# Side chain by side chain: a minibinder for a DinB family protein

The target is a DinB family protein from Acidobacteriota.

Target sequence: MKTLVDSFDRQFSALHQRSFEFVKLIPNEKLFWKPRQLNRTFATFSCGEYILRSAGKVEQTFGGITTRLWDDPFEWTLPEELSTVNSILKYLAEVEETRRQGLSLITTDEDLQREMPAPEKLKTIFEILLDTIARAEHFQGRAFATFQMFSDEKLPRI

Starting binder sequence: MNVELDYLVRTYILKGRREGSYSAFPEEFAEILELAREKLSEEDFAEFSRLMDRLRDGKHTDADLDRLAIILNK

Folding the sequences together gives this model.
Amino acid sequence: MKTLVDSFDRQFSALHQRSFEFVKLIPNEKLFWKPRQLNRTFATFSCGEYILRSAGKVEQTFGGITTRLWDDPFEWTLPEELSTVNSILKYLAEVEETRRQGLSLITTDEDLQREMPAPEKLKTIFEILLDTIARAEHFQGRAFATFQMFSDEKLPRI
Amino acid sequence: MNVELDYLVRTYILKGRREGSYSAFPEEFAEILELAREKLSEEDFAEFSRLMDRLRDGKHTDADLDRLAIILNK
Repeated sequence: MKTLVDSFDRQFSALHQRSFEFVKLIPNEKLFWKPRQLNRTFATFSCGEYILRSAGKVEQTFGGITTRLWDDPFEWTLPEELSTVNSILKYLAEVEETRRQGLSLITTDEDLQREMPAPEKLKTIFEILLDTIARAEHFQGRAFATFQMFSDEKLPRI
Repeated sequence: MNVELDYLVRTYILKGRREGSYSAFPEEFAEILELAREKLSEEDFAEFSRLMDRLRDGKHTDADLDRLAIILNK
């Protein structure tokens, strides 16, 4: 039985497709534009940074499931090659490939109950995937909101 | 933790799975061993090198990946 695994597959695939289409809408000069902060208590990032944080969480999780190495992909570097729309689109495609590879290792719904040390303590794969989609969707939503501060372009449907 | 070495090893594993062959990336493999020799103790490098050989040859197990991660997280 793979009904739950297939549900996660659809969610991560839809998340990727929305992010991919969204990034195409962003002018290069606006990728790292940050809104002026008035009357706020939280740090604000650019729409490009939010997308990279969204994709980075997906990449960390499925790379970790595949490799046992749970690196935060932005802990050691922010590659200069992630400074344009085209380079970000390439990164998103690579993350989706990592996502598909990692999910393919989870062959049945029963596998979702297995634990992995991610990164500091054991969690079930179900808990890891749920946390991942929740956080990745959160960052995508913030990216969309930030984009709407400077653009009237129609956003991809959720 | 050896952040650069972690990144190279992680990337190598992901590339090898995508390609269906880890031996298709000999330059990446050599770069990993060169950096590992610089960053790891001689004892850790000896075990790391043996594990990387098994990975390159597609003979690795989940336990081998776990041991690689342990060495890399020291």

All structures and binding outcomes here are computational predictions, and none has been measured.

Trial 1. The predicted effect of D6I on binding, judged against the starting design, is an improvement. Asp6, on the binder's first helix, sits against the target's Asp71, putting like charges together. Isoleucine removes that charge and rests on target Leu69 instead, while binder Leu14 and Leu65 pick up contacts with target Gly63 and Arg68, respectively. Trading repulsion for a hydrophobic contact probably explains the gain, and this variant becomes the incumbent.

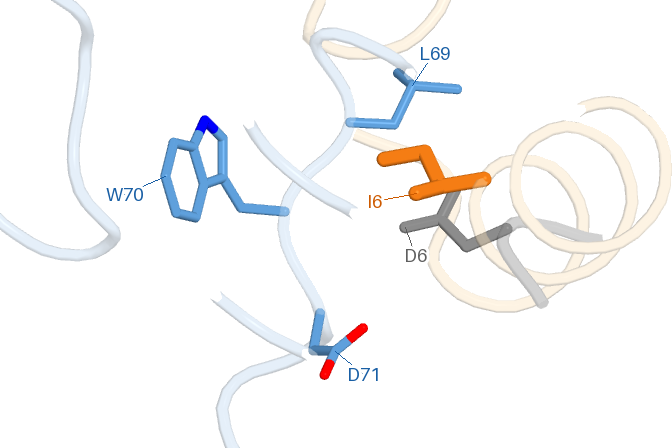
D6I, with the old side chain in gray, the new one in orange, and target Leu69, Trp70 and Asp71 in blue. Only one of the repeated predictions is pictured each time, with dashes for its possible hydrogen bonds; the text follows the consensus of the predictions, so the two can differ.

Trial 2. Binding-wise, the R10M+I13F variant is predicted to be severely impaired. In the incumbent's first helix, Arg10 forms a salt bridge with target Glu59, hydrogen-bonds to the backbone of Glu59 and Leu69, and lies along Gly63 and Thr67. Binder Ile13 also touches Thr67. The variant cannot be placed reliably on the target. Losing arginine's polar contacts is a plausible cause, but the two mutations cannot be separated here.

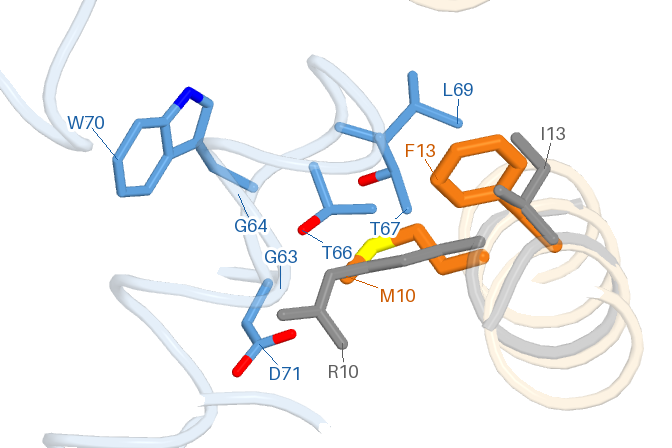
R10M+I13F laid onto the earlier design's pose, near target Gly63, Thr67, Leu69 and Asp71.

Trial 3. Per the model, I13F+L14R probably impairs recognition of the target severely. Binder Ile13 and Leu14 together cover the target helix at Gly63, Thr66 and Thr67. No trustworthy arrangement emerges for the variant, so its new contacts are unknown. A ring or a long charged chain may fit poorly against this patch, and either could be responsible.

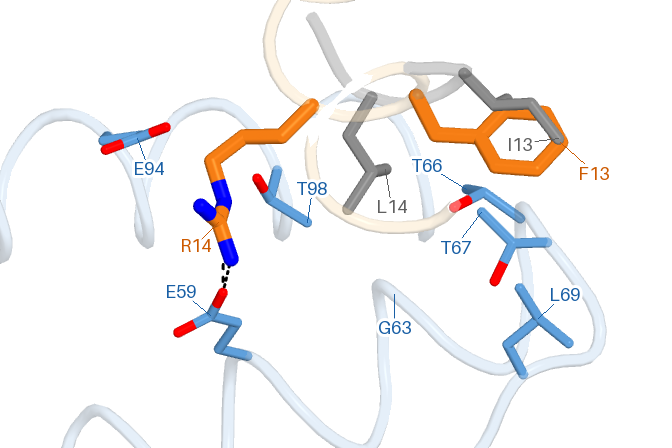
I13F+L14R, shown with target Glu59, Gly63, Thr66 and Thr67.

Trial 4. The computed consequence of D66E is binding preserved at about the same level. On the binder's fourth helix, glutamate keeps aspartate's salt bridge to target Arg68 and also leans against that residue. Elsewhere, binder Arg17 reaches target Leu105, while binder Leu14 leaves target Gly63. Either acid seems to serve, and the incumbent keeps Asp66.

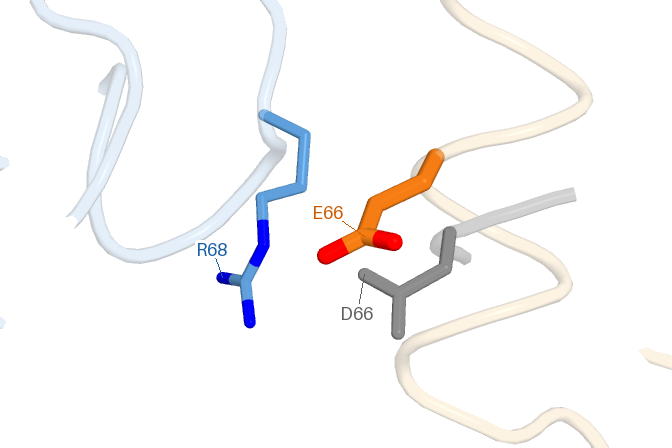
D66E beside target Arg68.

Trial 5. With L14H, binding is expected to fall far below the incumbent's. The binder's leucine offers a nonpolar surface to target Gly63, Thr66 and Thr67, and threonine's methyl group is a natural partner for it. Histidine is flatter and more polar, which may spoil that fit, though the modelled complex is too uncertain to show how.

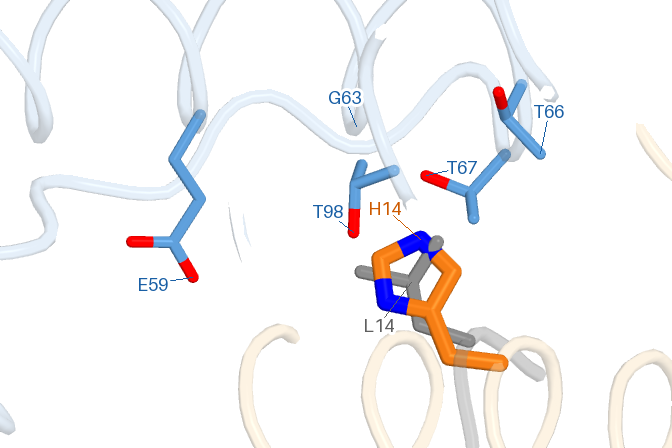
L14H among target Gly63, Thr66, Thr67 and Thr98.

Trial 6. The predicted effect of L14F on binding is a large reduction. Phenylalanine keeps the position hydrophobic, yet the binder again finds no dependable placement. Greasiness alone is apparently insufficient: the space beside target Gly63, Thr66 and Thr67 may suit a branched chain better than a rigid ring.

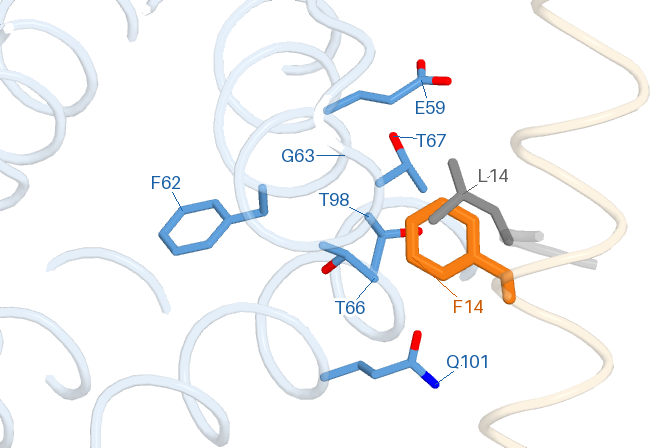
L14F with target Phe62, Gly63, Thr66 and Thr67.

Trial 7. The M1R+D62E variant is improved in modelled binding. Met1, at the binder's N-terminus, has no stable partner, whereas Arg1 forms a salt bridge with target Asp71. On the fourth helix, binder Asp62 pairs with target Arg68, and the longer Glu62 keeps that pairing while also reaching target Arg114. A few packing contacts shift elsewhere. Both mutations match opposite charges, so either or both may supply the gain, and both enter the new incumbent.

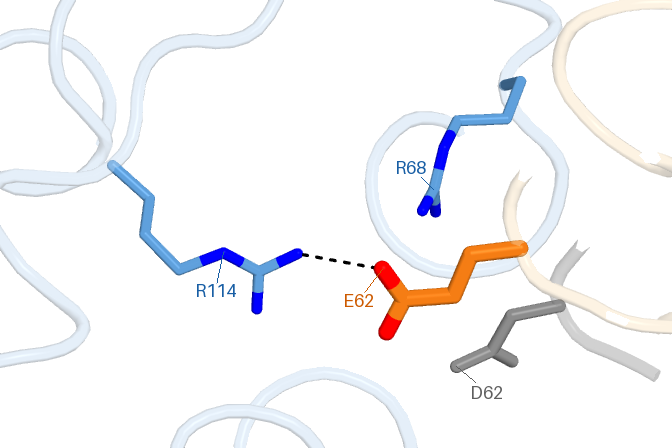
D62E with target Arg68 and Arg114.

Trial 8. According to the model, R18E probably impairs recognition of the target. Arg18, on the binder's first helix, lies against target Glu97 and hydrogen-bonds to Thr98. Glutamate still touches Glu97, but gives up the hydrogen bond and sets one negative charge beside another, which likely accounts for the decline.

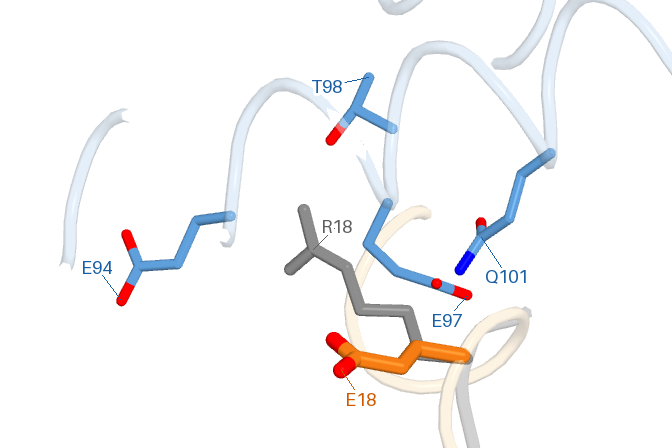
R18E facing target Glu94, Glu97, Thr98 and Gln101.

Trial 9. The predicted consequence of V9F is greatly weakened binding. Both valine and phenylalanine contact target Leu69 from the first helix. Farther away, binder Val3 loses target Trp76 and binder Glu62 loses its bridge to target Arg114, although binder Leu65 regains target Arg68. The larger ring may nudge the whole binder out of position, since the local contact alone does not explain so large a drop.

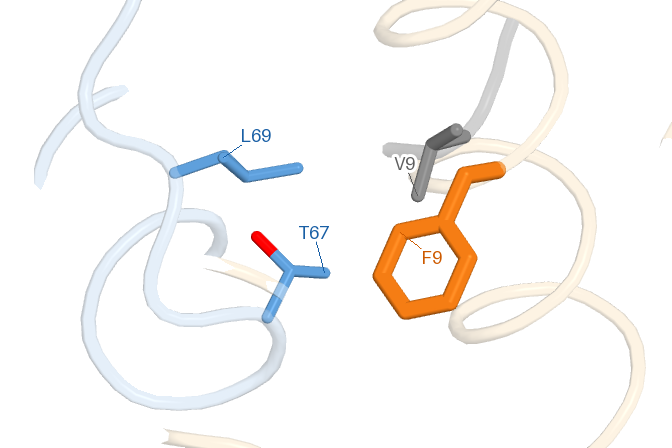
V9F next to target Thr67 and Leu69.

Trial 10. Once R18Y is introduced, binding is expected to decrease relative to the incumbent. Tyrosine lies against target Glu94 and Glu97, but lacks arginine's charge and its hydrogen bond to Thr98. Some contacts appear elsewhere, while the salt bridges from binder Arg1 to target Asp71 and from binder Glu62 to target Arg114 disappear. Together with R18E, this suggests that the acidic patch prefers a positive partner.

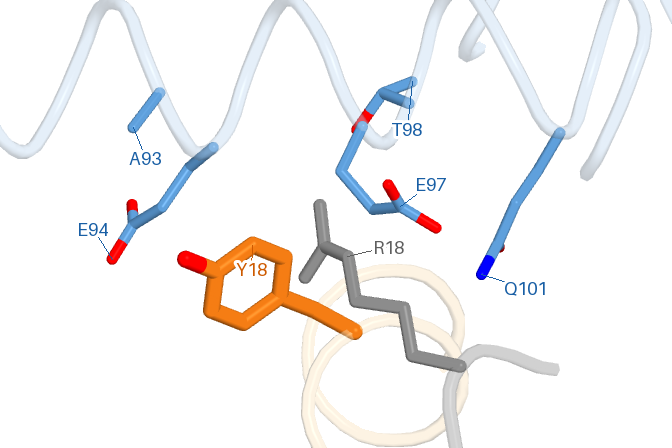
R18Y alongside target Glu94, Glu97 and Thr98.

Trial 11. The computed effect of I6F+L14R on binding is a steep reduction. In the incumbent, Ile6 touches target Leu69, and Leu14 touches target Thr66 and Thr67. How the variant would sit is unresolved. Its similarity to trial 3 casts suspicion on L14R, but neither trial isolates that mutation.

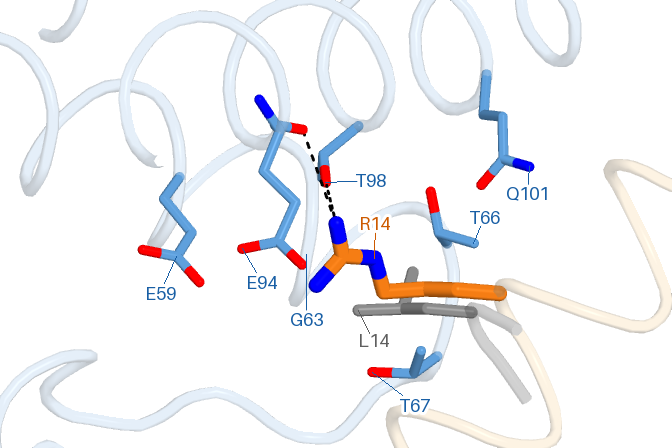
L14R with target Gly63, Thr66, Thr67 and Glu94.

Trial 12. In predicted binding, the L14Y variant is heavily impaired. Leucine's fit against target Thr66 and Thr67 gives way to a complex too uncertain to interpret. Histidine, phenylalanine and tyrosine differ in polarity yet all fare badly here, which points to ring shape or bulk as the shared problem.

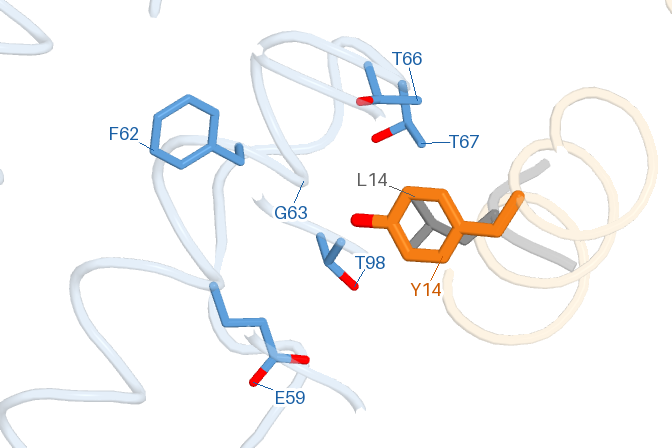
L14Y near target Phe62, Gly63, Thr66 and Thr67.

Trial 13. Per the model, R17A probably enhances recognition of the target. Arg17, on the binder's first helix, contacts target Thr66 and Leu105, whereas the much smaller alanine meets Gln101. Neighboring binder Arg18 gains a salt bridge with target Glu94, and binder Leu65 returns to target Arg68. Alanine favors helices, and trimming the long side chain may let its neighbors settle more comfortably. R17A joins the incumbent.

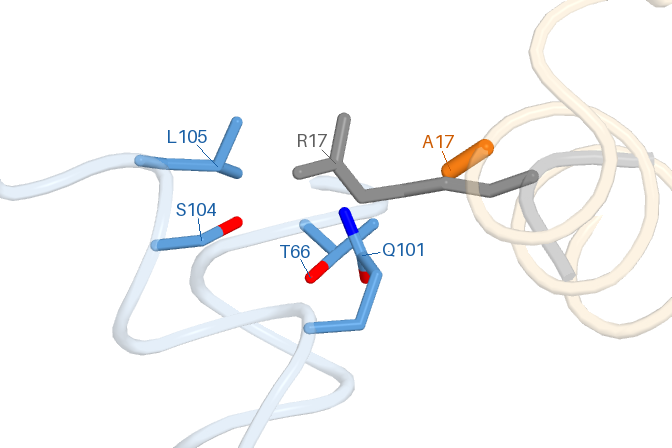
R17A with target Thr66, Gln101, Ser104 and Leu105.

Trial 14. The expected consequence of R10Y is weakened binding. Tyrosine retains arginine's contacts with target Gly63, Thr67 and Leu69, and even reaches Trp76. However, it forfeits the salt bridge to Glu59 and the hydrogen bonds to the backbone of Glu59 and Leu69. Extra packing apparently cannot make up for those polar interactions.

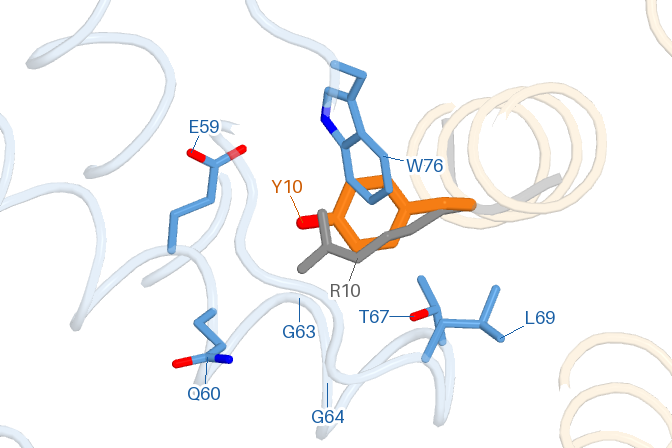
R10Y among target Glu59, Gly63, Thr67, Leu69 and Trp76.

Trial 15. With I13Q, binding is expected to drop below the incumbent's. Glutamine touches target Thr67 just as isoleucine does, but binder Arg18 loses its bridge to target Glu94. A flexible, polar side chain may make a poorer seat for the threonine than a branched hydrophobic one.

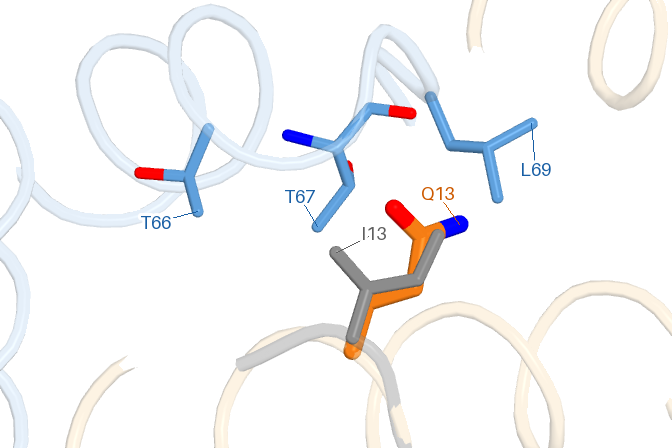
I13Q beside target Thr66, Thr67 and Leu69.

Trial 16. The predicted effect of N73E on binding is roughly neutral. Asn73, at the end of the binder's fourth helix, only grazes target Leu69. Glutamate brings a like charge near target Asp71 at no evident cost, perhaps because a side chain at the edge has room to move. The incumbent keeps Asn73.

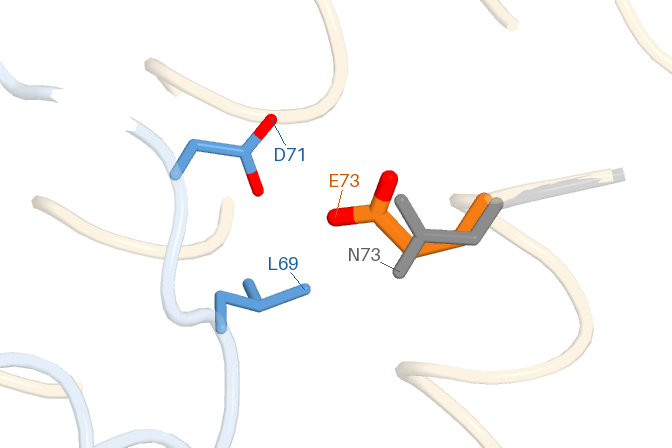
N73E near target Leu69 and Asp71.

Trial 17. Binding-wise, the E62Y variant is predicted to be impaired. Tyrosine still lies against target Arg68, but cannot reproduce glutamate's salt bridges to Arg68 and Arg114. Binder Ala69 also loses touch with Arg68. Negative charge appears to be the main contribution of this position.

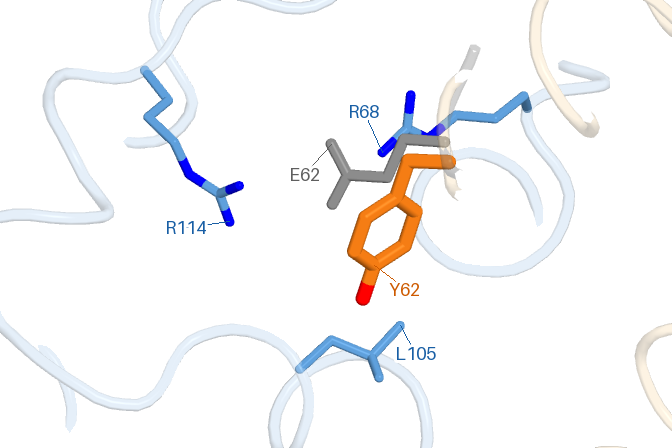
E62Y with target Arg68, Leu105 and Arg114.

Trial 18. The model indicates that R10K probably impairs recognition of the target. Lysine keeps the positive charge and the contacts with target Gly63, Thr67 and Leu69, and it hydrogen-bonds to the backbone of Leu69 and Asp71. It no longer engages Glu59, however. Arginine's longer reach and broad guanidinium group seem to matter beyond charge alone.

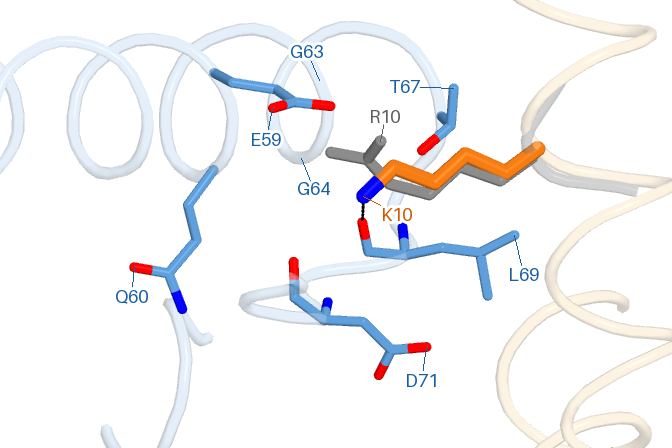
R10K among target Glu59, Gly63, Thr67, Leu69 and Asp71.

Trial 19. The modelled consequence of E62W is sharply weakened binding. Tryptophan contacts target Arg68 and Met116, but glutamate's salt bridges to Arg68 and Arg114 vanish, as does the one between binder Arg18 and target Glu94. As with tyrosine, aromatic surface seems a poor substitute for charge, and the greater bulk may deepen the loss.

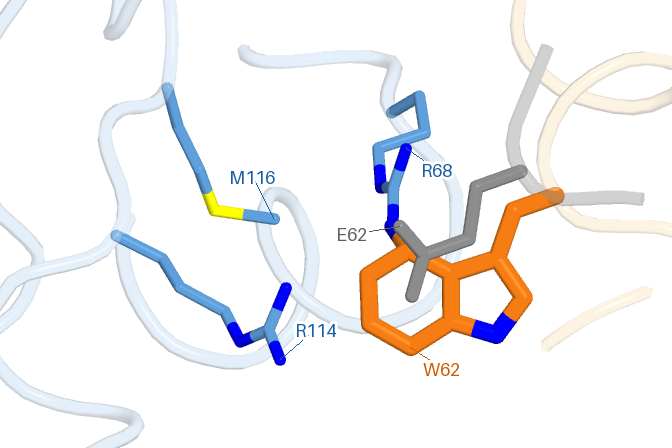
E62W beside target Arg68, Arg114 and Met116.

The best design overall is the incumbent from trial 13, carrying M1R+D6I+R17A+D62E. Its predicted binding is far better than that of the starting design, and its interface is modelled with confidence.

Final binder sequence: RNVELIYLVRTYILKGAREGSYSAFPEEFAEILELAREKLSEEDFAEFSRLMDRLRDGKHTEADLDRLAIILNK

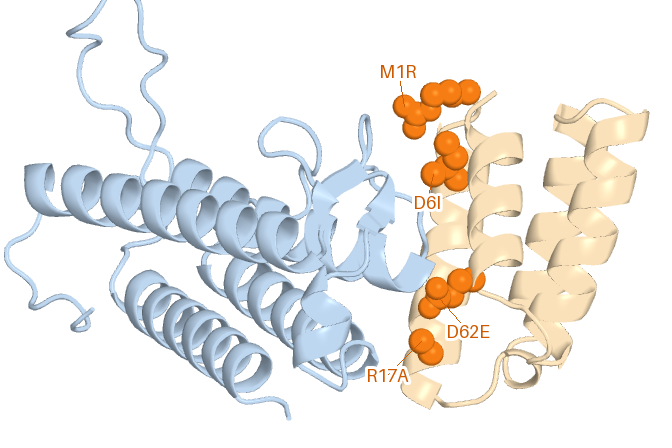
The whole final complex, with the target in pale blue, the binder in pale orange, and the side chains that differ from the start as orange spheres.

So what does this target want from a binder? The predictions favor a first helix anchored by Arg10, which engages target Glu59 and the nearby backbone in a way that neither lysine nor tyrosine matches. Around it, they favor compact aliphatic side chains: binder Ile6 and Val9 against target Leu69, and binder Ile13 and Leu14 against the target's Thr66 and Thr67 patch. Alanine does better than arginine at binder position 17. From the fourth helix, binder Leu65 and Ala69 support target Arg68, while binder Leu72 meets target Leu69.

Around that core, the predictions favor complementary charges. Binder Arg18 faces target Glu94 and Glu97, binder Glu62 spans target Arg68 and Arg114, and either acid at binder position 66 pairs with Arg68. Binder Arg1 beside target Asp71 fits the same pattern, though its contribution is never isolated.

The changes to avoid, by these same predictions, are aromatic rings at binder positions 9, 10, 14, 18 and 62, glutamine at 13, and acids at 6 or 18, where they meet the target's own negative charges.